The target, a ribbon-helix-helix domain-containing protein from Campylobacterota: MDLIISIKGVRIKAKRLDNEFYEFIKEDLAKSGVDFNRDNSVEAIFTAYLRLAAKVHDYDKEIENIINEIES

The starting design, a 79-residue minibinder: MSSSSSSSSSRRRRRRERILRMRRAYKAVLEQFAEVFVIFLEDDDGDDDDDEDDEEIARELIRLMLELFEESYEMMKIF

Folding the sequences together gives this model.
């Protein structure tokens, strides 16, 4: 699957995405306000980044817990 | 069966190393994205069309975001 995102008139294509991964990305970006049929603002991309960073931060906390359990 | 304790210790170490590597990778990607994004914002000040730097910067942002998605996807498999 190929994902196309347009930002400030620049069209970017992500090639050869696995179907499940493609759907995962599309659903998450849509929640951040990214529109795959329109040109997106820098603000929409930043919102997507912040949302993803928050998710990864939550995972980081869980990773820390797992590491502590392994080491004790 | 008797040698499994040595295998078990080795597996636990490899799992820990994999987890730590994933944590390091996504933190590096987060930092890189922020750095590139600041450059993109600075370029937004004036001319917003016909700039090769804009295309290259936007391409880099998407690449980094895809890397972050990939790391997030792999982390989901752990939990």
């Amino acid at each position: 699957m190929d994902l196309i995102i347009s930002i400030k008139g620049v069209r970017i294509k992500a090639k050869r995405l696995d179907n499940e991964f493609y759907e995962f990305i599309k659903e998450d970006l849509a929640k951040s306000g990214v529109d795959f049929n329109r040109d997106n603002s820098v603000e929409a991309i930043f919102t997507a980044y912040l949302r993803l960073a928050a998710k990864v931060h939550d995972y980081d906390k869980e990773i820390e817990n797992i590491i502590n359990e392994i080491e004790s | 069966m008797s040698s499994s304790s040595s295998s078990s210790s080795s597996r636990r170490r490899r799992r820990r190393e994999r987890i730590l590597r994933m944590r390091r990778a996504y933190k590096a990607v987060l930092e890189q994205f922020a750095e590139v994004f600041v450059i993109f914002l600075e370029d937004d000040d004036g001319d917003d069309d016909d700039d090769e730097d804009d295309e290259e910067i936007a391409r880099e942002l998407i690449r980094l975001m895809l890397e972050l998605f990939e790391e997030s996807y792999e982390m989901m498999k752990i939990f």

The site is largely hydrophobic. A long helical stretch of the target presents Val42, Phe46, Tyr49, Leu52, Val56 and Ile63, interrupted by acidic Asp60. Its strands contribute Ile5, Ile7, Val10 and Ile12, and another helix carries Phe21, Phe24 and Asp28. Helix 1 of the binder follows the long stretch, while helix 2 runs from the strands to the two phenylalanines.

All structures and outcomes here are computed predictions, untested by experiment. Each mutant is made from, and compared with, the template, the best design up to that point. Substituted residues always belong to the binder.

## Mutant 1: Leu30Lys + Phe40Tyr

The binder is modified through Leu30Lys + Phe40Tyr, and its predicted affinity falls. In helix 1, Leu30 lies against target Tyr49 and Ala53, and Phe40 against target Ile7, Lys8 and Val42. The mutant cannot be placed reliably on the target. Added polarity at these mostly nonpolar contacts may be the cause.

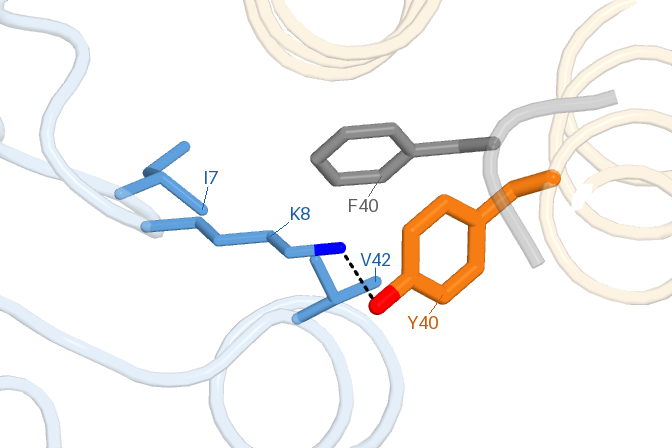
Phe40Tyr, with the old side chain gray, the new one orange, and target Ile7, Lys8 and Val42 blue. Dashes in these pictures mark polar contacts in a single prediction; the text follows the consensus of the predictions, so the two can differ.

## Mutant 2: Tyr73Phe

The outcome of Tyr73Phe is no real change in predicted binding. This helix 2 residue loses its hydrogen bond to target Glu20 but still rests on target Phe21 and Phe24, suggesting that the hydroxyl is dispensable. The starting design remains the template.

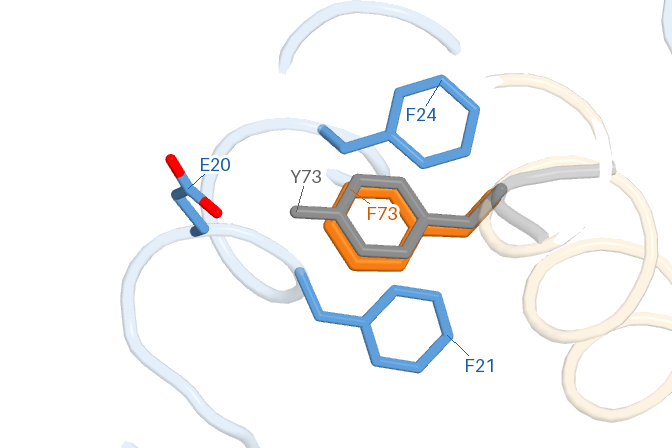
Tyr73Phe beside target Glu20, Phe21 and Phe24.

## Mutant 3: Lys27Gly + Phe40Asn

With Lys27Gly + Phe40Asn, modelled binding moves sharply downward. Lys27 forms a salt bridge with target Asp60, which glycine cannot replace, and asparagine is a small, polar substitute for the ring beside target Ile7 and Val42. No dependable complex emerges. Glycine may also loosen helix 1.

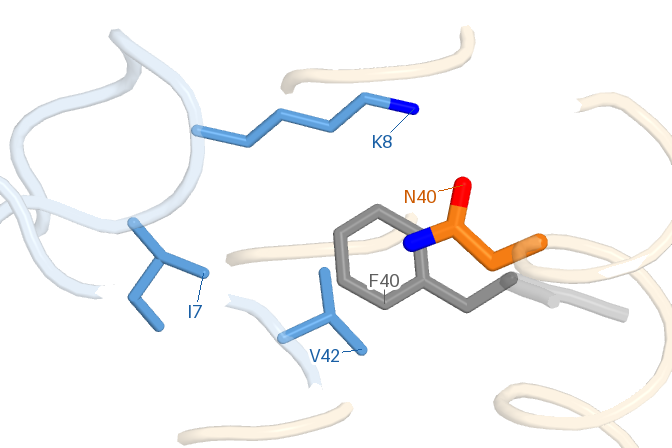
Phe40Asn with target Ile7, Lys8 and Val42.

## Mutant 4: Met65Ile

In this binder, Met65Ile boosts predicted binding. Methionine, in helix 2, only grazes target Leu29, Ile45, Ala48 and Leu52, whereas isoleucine settles against target Ile45, Ala48 and Tyr49. The compact, branched side chain probably fits this surface better. Binder Tyr26 also switches its hydrogen bond from target Asp60 to the backbone of target Leu52. This mutant becomes the template.

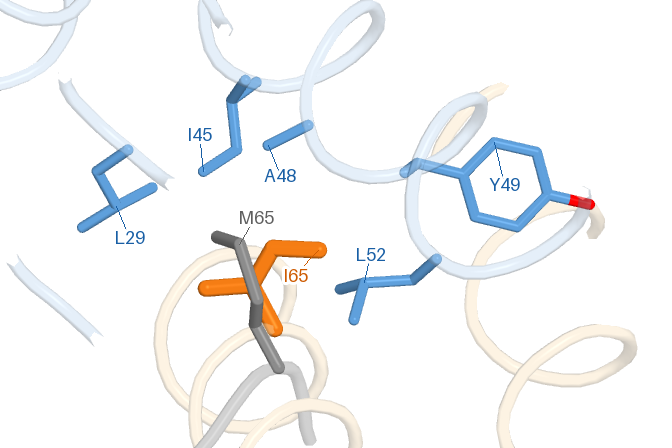
Met65Ile among target Leu29, Ile45, Ala48, Tyr49 and Leu52.

## Mutant 5: Leu30Pro + Ala58Arg

The net result of Leu30Pro + Ala58Arg is much poorer predicted binding. Leu30 contacts target Tyr49, Ala53 and Val56, and Ala58 meets target Val10; the mutant has no well-defined binding mode. Proline probably disrupts helix 1, although the charge introduced beside the target strands may contribute.

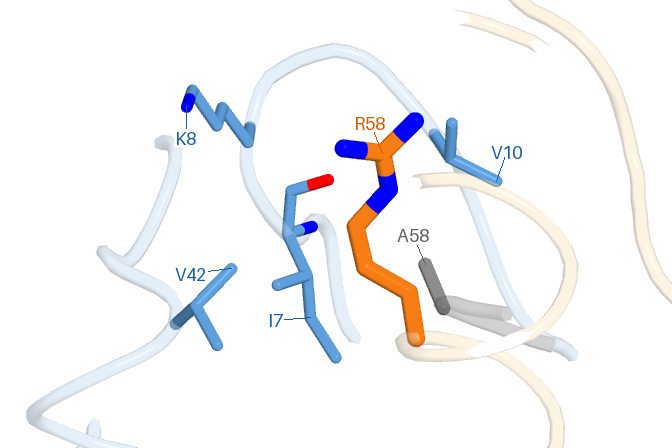
Ala58Arg near target Ile7, Lys8, Val10 and Val42.

## Mutant 6: Leu68Ser

When the binder is modified through Leu68Ser, its computed affinity falls steeply. Leu68, in helix 2, leans on target Leu52, and with serine the complex becomes uncertain. This lone substitution suggests that nonpolar bulk here supports the interface, the binder's own fold, or both.

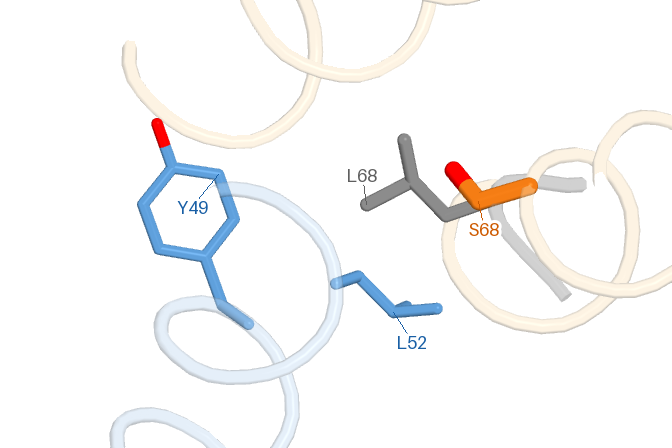
Leu68Ser beside target Tyr49 and Leu52.

## Mutant 7: Ala58Ile + Phe69Glu

The outcome of Ala58Ile + Phe69Glu is a predicted gain in binding. Where alanine reaches only target Val10, Ile58 also reaches target Ile7 and Lys8, and binder Ile62 adds target Ile5 and Ile45. Glu69 gives up target Phe21, Phe24 and Ile25, keeps Leu29 and Leu52, and sits near the like charge of Asp28. Better strand packing may outweigh that apparent cost, but the effects are not separated. Both substitutions enter the template.

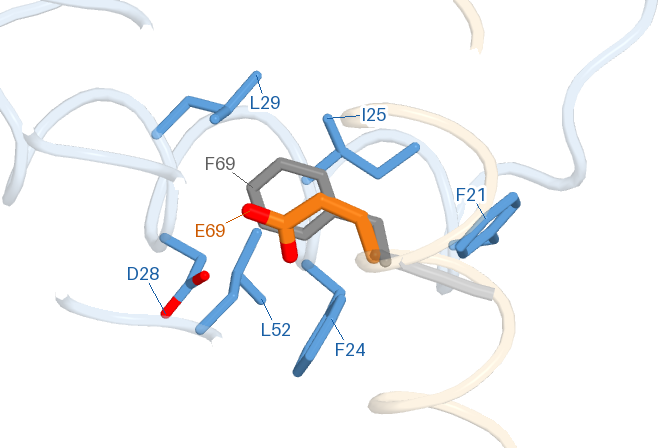
Phe69Glu among target Phe21, Phe24, Ile25, Asp28, Leu29 and Leu52.

## Mutant 8: Phe40Leu + Phe79Trp

With Phe40Leu + Phe79Trp, predicted binding stays about level. Leu40 preserves the contact with target Val42. At the binder's C terminus, Trp79 keeps target Tyr59 and Glu62 but loses Ile63 and Ile66. Both positions seem to tolerate another sizeable hydrophobic residue. Neither substitution is retained.

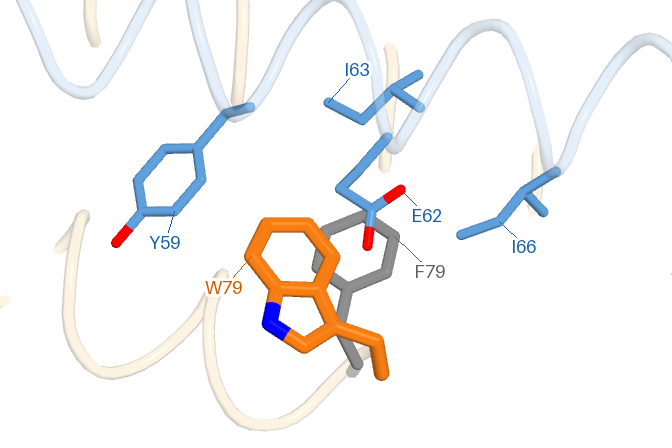
Phe79Trp with target Tyr59, Glu62, Ile63 and Ile66.

## Mutant 9: Glu69Asp + Tyr73Ile

In this binder, Glu69Asp + Tyr73Ile reduces modelled binding. Asp69 trades target Leu29 for Ile25 and remains near target Asp28. Ile73 still touches target Phe21 and Phe24 but cannot hydrogen-bond to Glu20. Since Tyr73Phe loses that bond harmlessly, the missing ring or the shorter acid is the likelier cause.

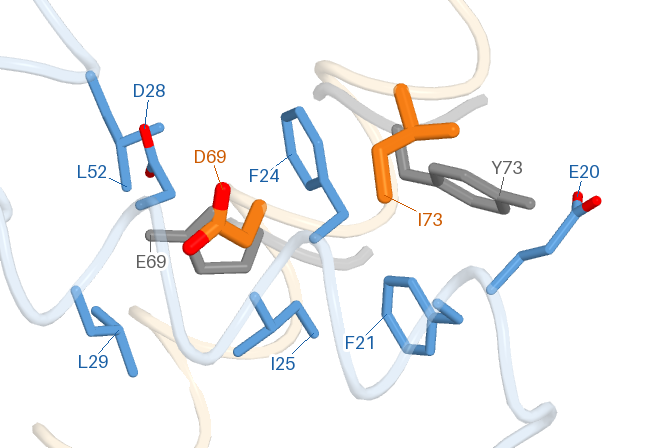
Glu69Asp + Tyr73Ile with target Glu20, Phe21, Phe24, Ile25, Asp28 and Leu29.

## Mutant 10: Ala34Trp

On balance, Ala34Trp leaves predicted binding essentially unaffected. Alanine, in helix 1, scarcely reaches target Tyr49, while tryptophan lies against both Phe46 and Tyr49. The contacts do not explain why the added packing brings no benefit, and the template keeps alanine.

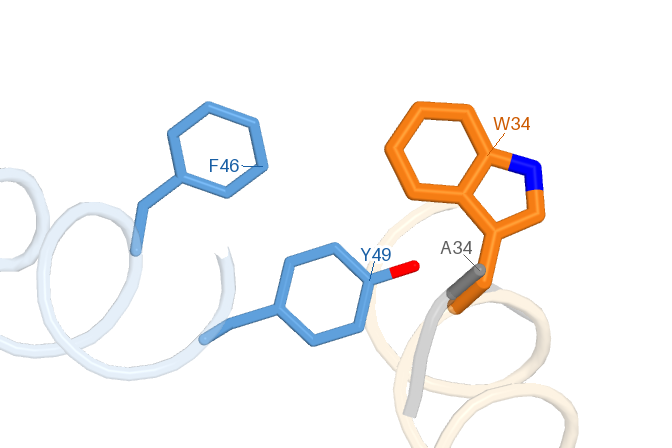
Ala34Trp beside target Phe46 and Tyr49.

## Mutant 11: Leu61Phe + Phe79Pro

Modified through Leu61Phe + Phe79Pro, the binder loses predicted affinity. Phe61 turns a glancing contact with target Ile45 into packing against Ile45 and Phe46, but binder Phe37 and Ile62 lose target Val42 and Ile45, respectively. Pro79 lets go of the patch around target Tyr59. Crowding at one site or release at the other could be responsible.

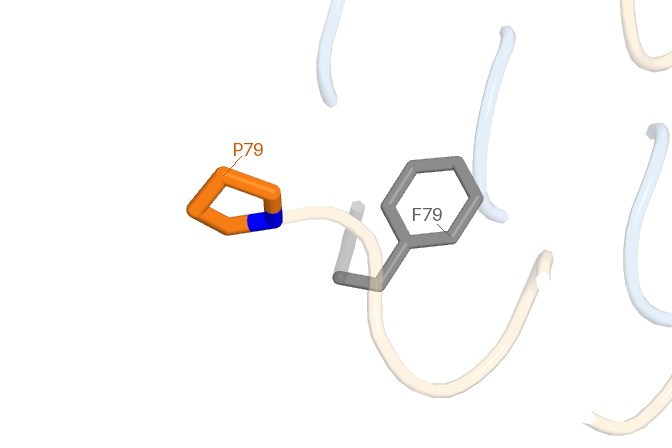
Phe79Pro, with the earlier binder superimposed on the new pose.

## Mutant 12: Glu69Pro + Phe79Leu

The outcome of Glu69Pro + Phe79Leu is a large loss of predicted binding. In the template, Glu69 contacts target Asp28, Leu29 and Leu52, and Phe79 covers the patch around target Tyr59. The mutant has no trustworthy placement. Proline within helix 2 is the more plausible culprit, since leucine conserves hydrophobic character.

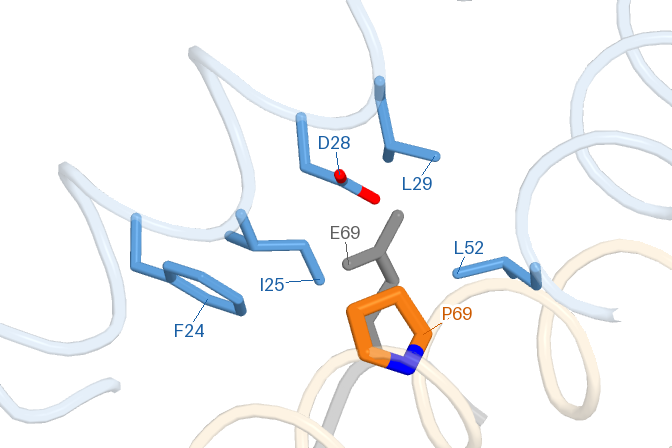
Glu69Pro with target Phe24, Ile25, Asp28, Leu29 and Leu52.

## Mutant 13: Arg23Phe + Glu70Arg

With Arg23Phe + Glu70Arg, computed binding moves upward. Phe23 keeps contact with target Asp60 and Ile63 and adds Val56 and Tyr59, while the salt bridges from binder positions 23 and 27 to Asp60 disappear. Arg70, like glutamate, rests on target Phe21. Aromatic packing may repay the lost ion pairs, though the charge reversal at 70 could also suit this acidic target. The template takes both substitutions.

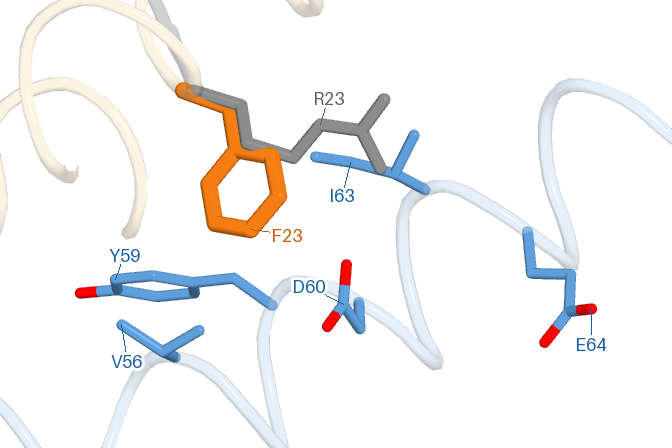
Arg23Phe among target Val56, Tyr59, Asp60, Ile63 and Glu64.

## Mutant 14: Glu55Met + Ile65Trp

In this binder, Glu55Met + Ile65Trp weakens predicted binding. Position 55 touches target Val10 as before. Trp65 reaches target Ile5, Ile25 and Leu29 but leaves Tyr49, and binder Leu30 and Phe37 lose target Leu52 and Val42, respectively. The bulky indole may gain its partners by displacing packing elsewhere.

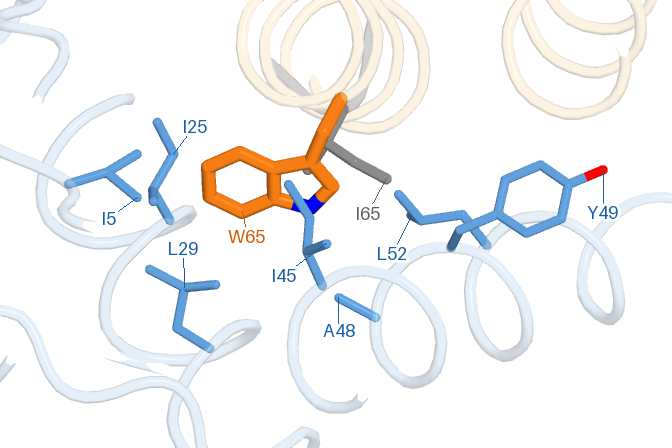
Ile65Trp among target Ile5, Ile25, Leu29, Ile45, Ala48 and Tyr49.

## Mutant 15: Ile19Ser

The net effect of Ile19Ser is poorer predicted binding. Isoleucine, in helix 1, sits against target Ile63, whereas serine finds no lasting partner. Binder Leu20 picks up that target residue and binder Arg12 meets target Ile70, apparently without making good the hydrophobic loss.

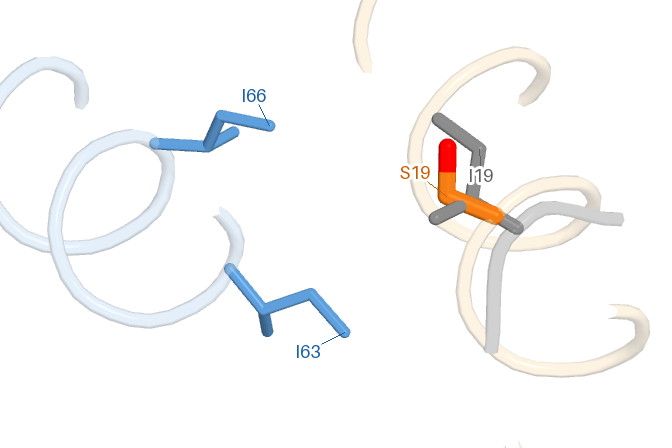
Ile19Ser with target Ile63 and Ile66.

## Mutant 16: Leu30Phe + Phe79Ser

The binder is altered through Leu30Phe + Phe79Ser, and its expected affinity drops sharply. Phe30 holds target Tyr49 and Ala53 but loses Leu52, and Ser79 makes no stable contact. Binder Tyr26 loses its hydrogen bond, and binder Ile19 leaves target Ile63. A shifted helix 1 and a released terminus may both contribute.

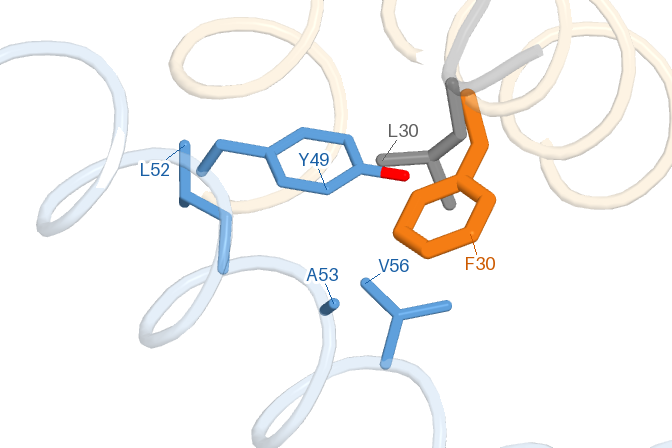
Leu30Phe beside target Tyr49, Leu52, Ala53 and Val56.

## Mutant 17: Phe33Tyr + Ile58Glu

The outcome of Phe33Tyr + Ile58Glu is a severe loss of modelled binding. Phe33 abuts target Tyr49, and Ile58 covers target Ile7, Lys8 and Val10. No reliable complex is found for the mutant. Burying a hydroxyl or a carboxylate is probably costly here, even with a lysine nearby.

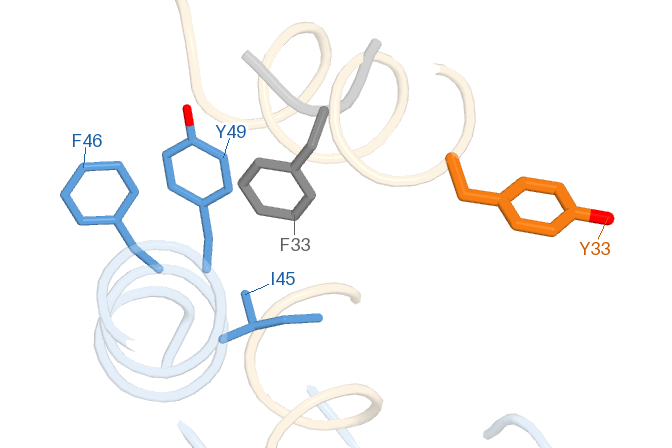
Phe33Tyr, with the mutant superimposed on the template's pose, beside target Ile45, Phe46 and Tyr49.

## Mutant 18: Leu61Trp + Met76Val

With Leu61Trp + Met76Val, predicted binding turns steeply downward. Leu61 only brushes target Ile45, and Met76 lies on target Phe24. The mutant's placement is unresolved. Tryptophan may be too large, as phenylalanine may be at the same position, or valine may be too short to replace methionine.

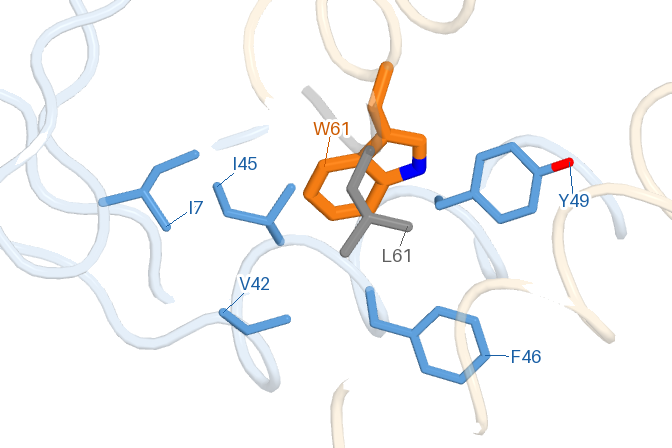
Leu61Trp among target Ile7, Val42, Ile45, Phe46 and Tyr49.

## Mutant 19: Leu66Ile + Phe79Leu

In this binder, Leu66Ile + Phe79Leu strengthens predicted binding. Ile66 keeps target Ile5 and adds Ile25. Leu79 retains target Tyr59 and Glu62 while giving up target Ile63 and Ile66, and binder Arg16 gains target Ile70. The new packing at position 66 may help, but is not isolated. Leucine's acceptance at 79 further implicates the proline in mutant 12. Both substitutions are kept.

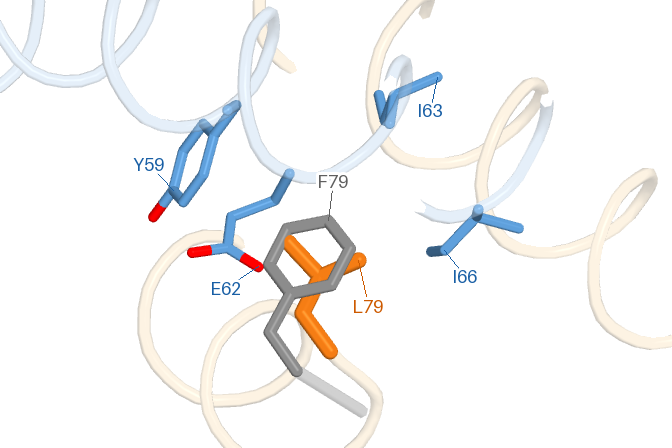
Phe79Leu with target Tyr59, Glu62, Ile63 and Ile66.

## The resulting design

Mutant 19 is the best design overall, carrying Arg23Phe + Ala58Ile + Met65Ile + Leu66Ile + Phe69Glu + Glu70Arg + Phe79Leu. Its interface is confidently modelled, and its predicted binding is far better than that of the starting design.

Its sequence: MSSSSSSSSSRRRRRRERILRMFRAYKAVLEQFAEVFVIFLEDDDGDDDDDEDDEEIIRELIRLIIELERESYEMMKIL

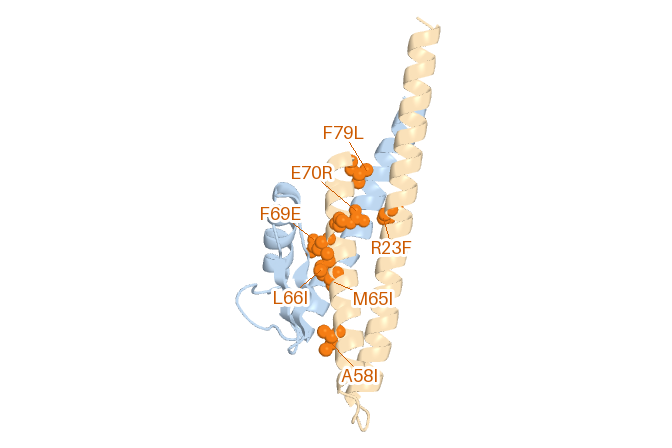
The whole final complex, with the target pale blue, the binder pale orange, and side chains that differ from the start as orange spheres.

## What the target wants

The predictions favor two intact helices with closely fitted hydrophobic faces. On helix 1, they favor Ile19 against target Ile63, Phe23 over target Val56 and Tyr59, Leu30 and Phe33 around target Tyr49, and phenylalanine or leucine at 40 beside target Val42. On helix 2, they favor isoleucines at 58, 62 and 66 along the target strands, Ile65 against target Ile45 and Ala48, and Leu68 on target Leu52. An aromatic ring appears to suit position 73, and a sizeable hydrophobic residue position 79. The evidence for side-chain preference is clearest at 19, 65 and 68, where single substitutions change the outcome.

Charge is accommodated at binder positions 69 and 70, and salt bridges to target Asp60 appear expendable. The predictions disfavor mutants with proline or glycine within the helices, polar replacements at 19, 30, 40, 58 or 68, or large rings at 61 or 65. Added bulk seems to help only where the surrounding packing can accommodate it.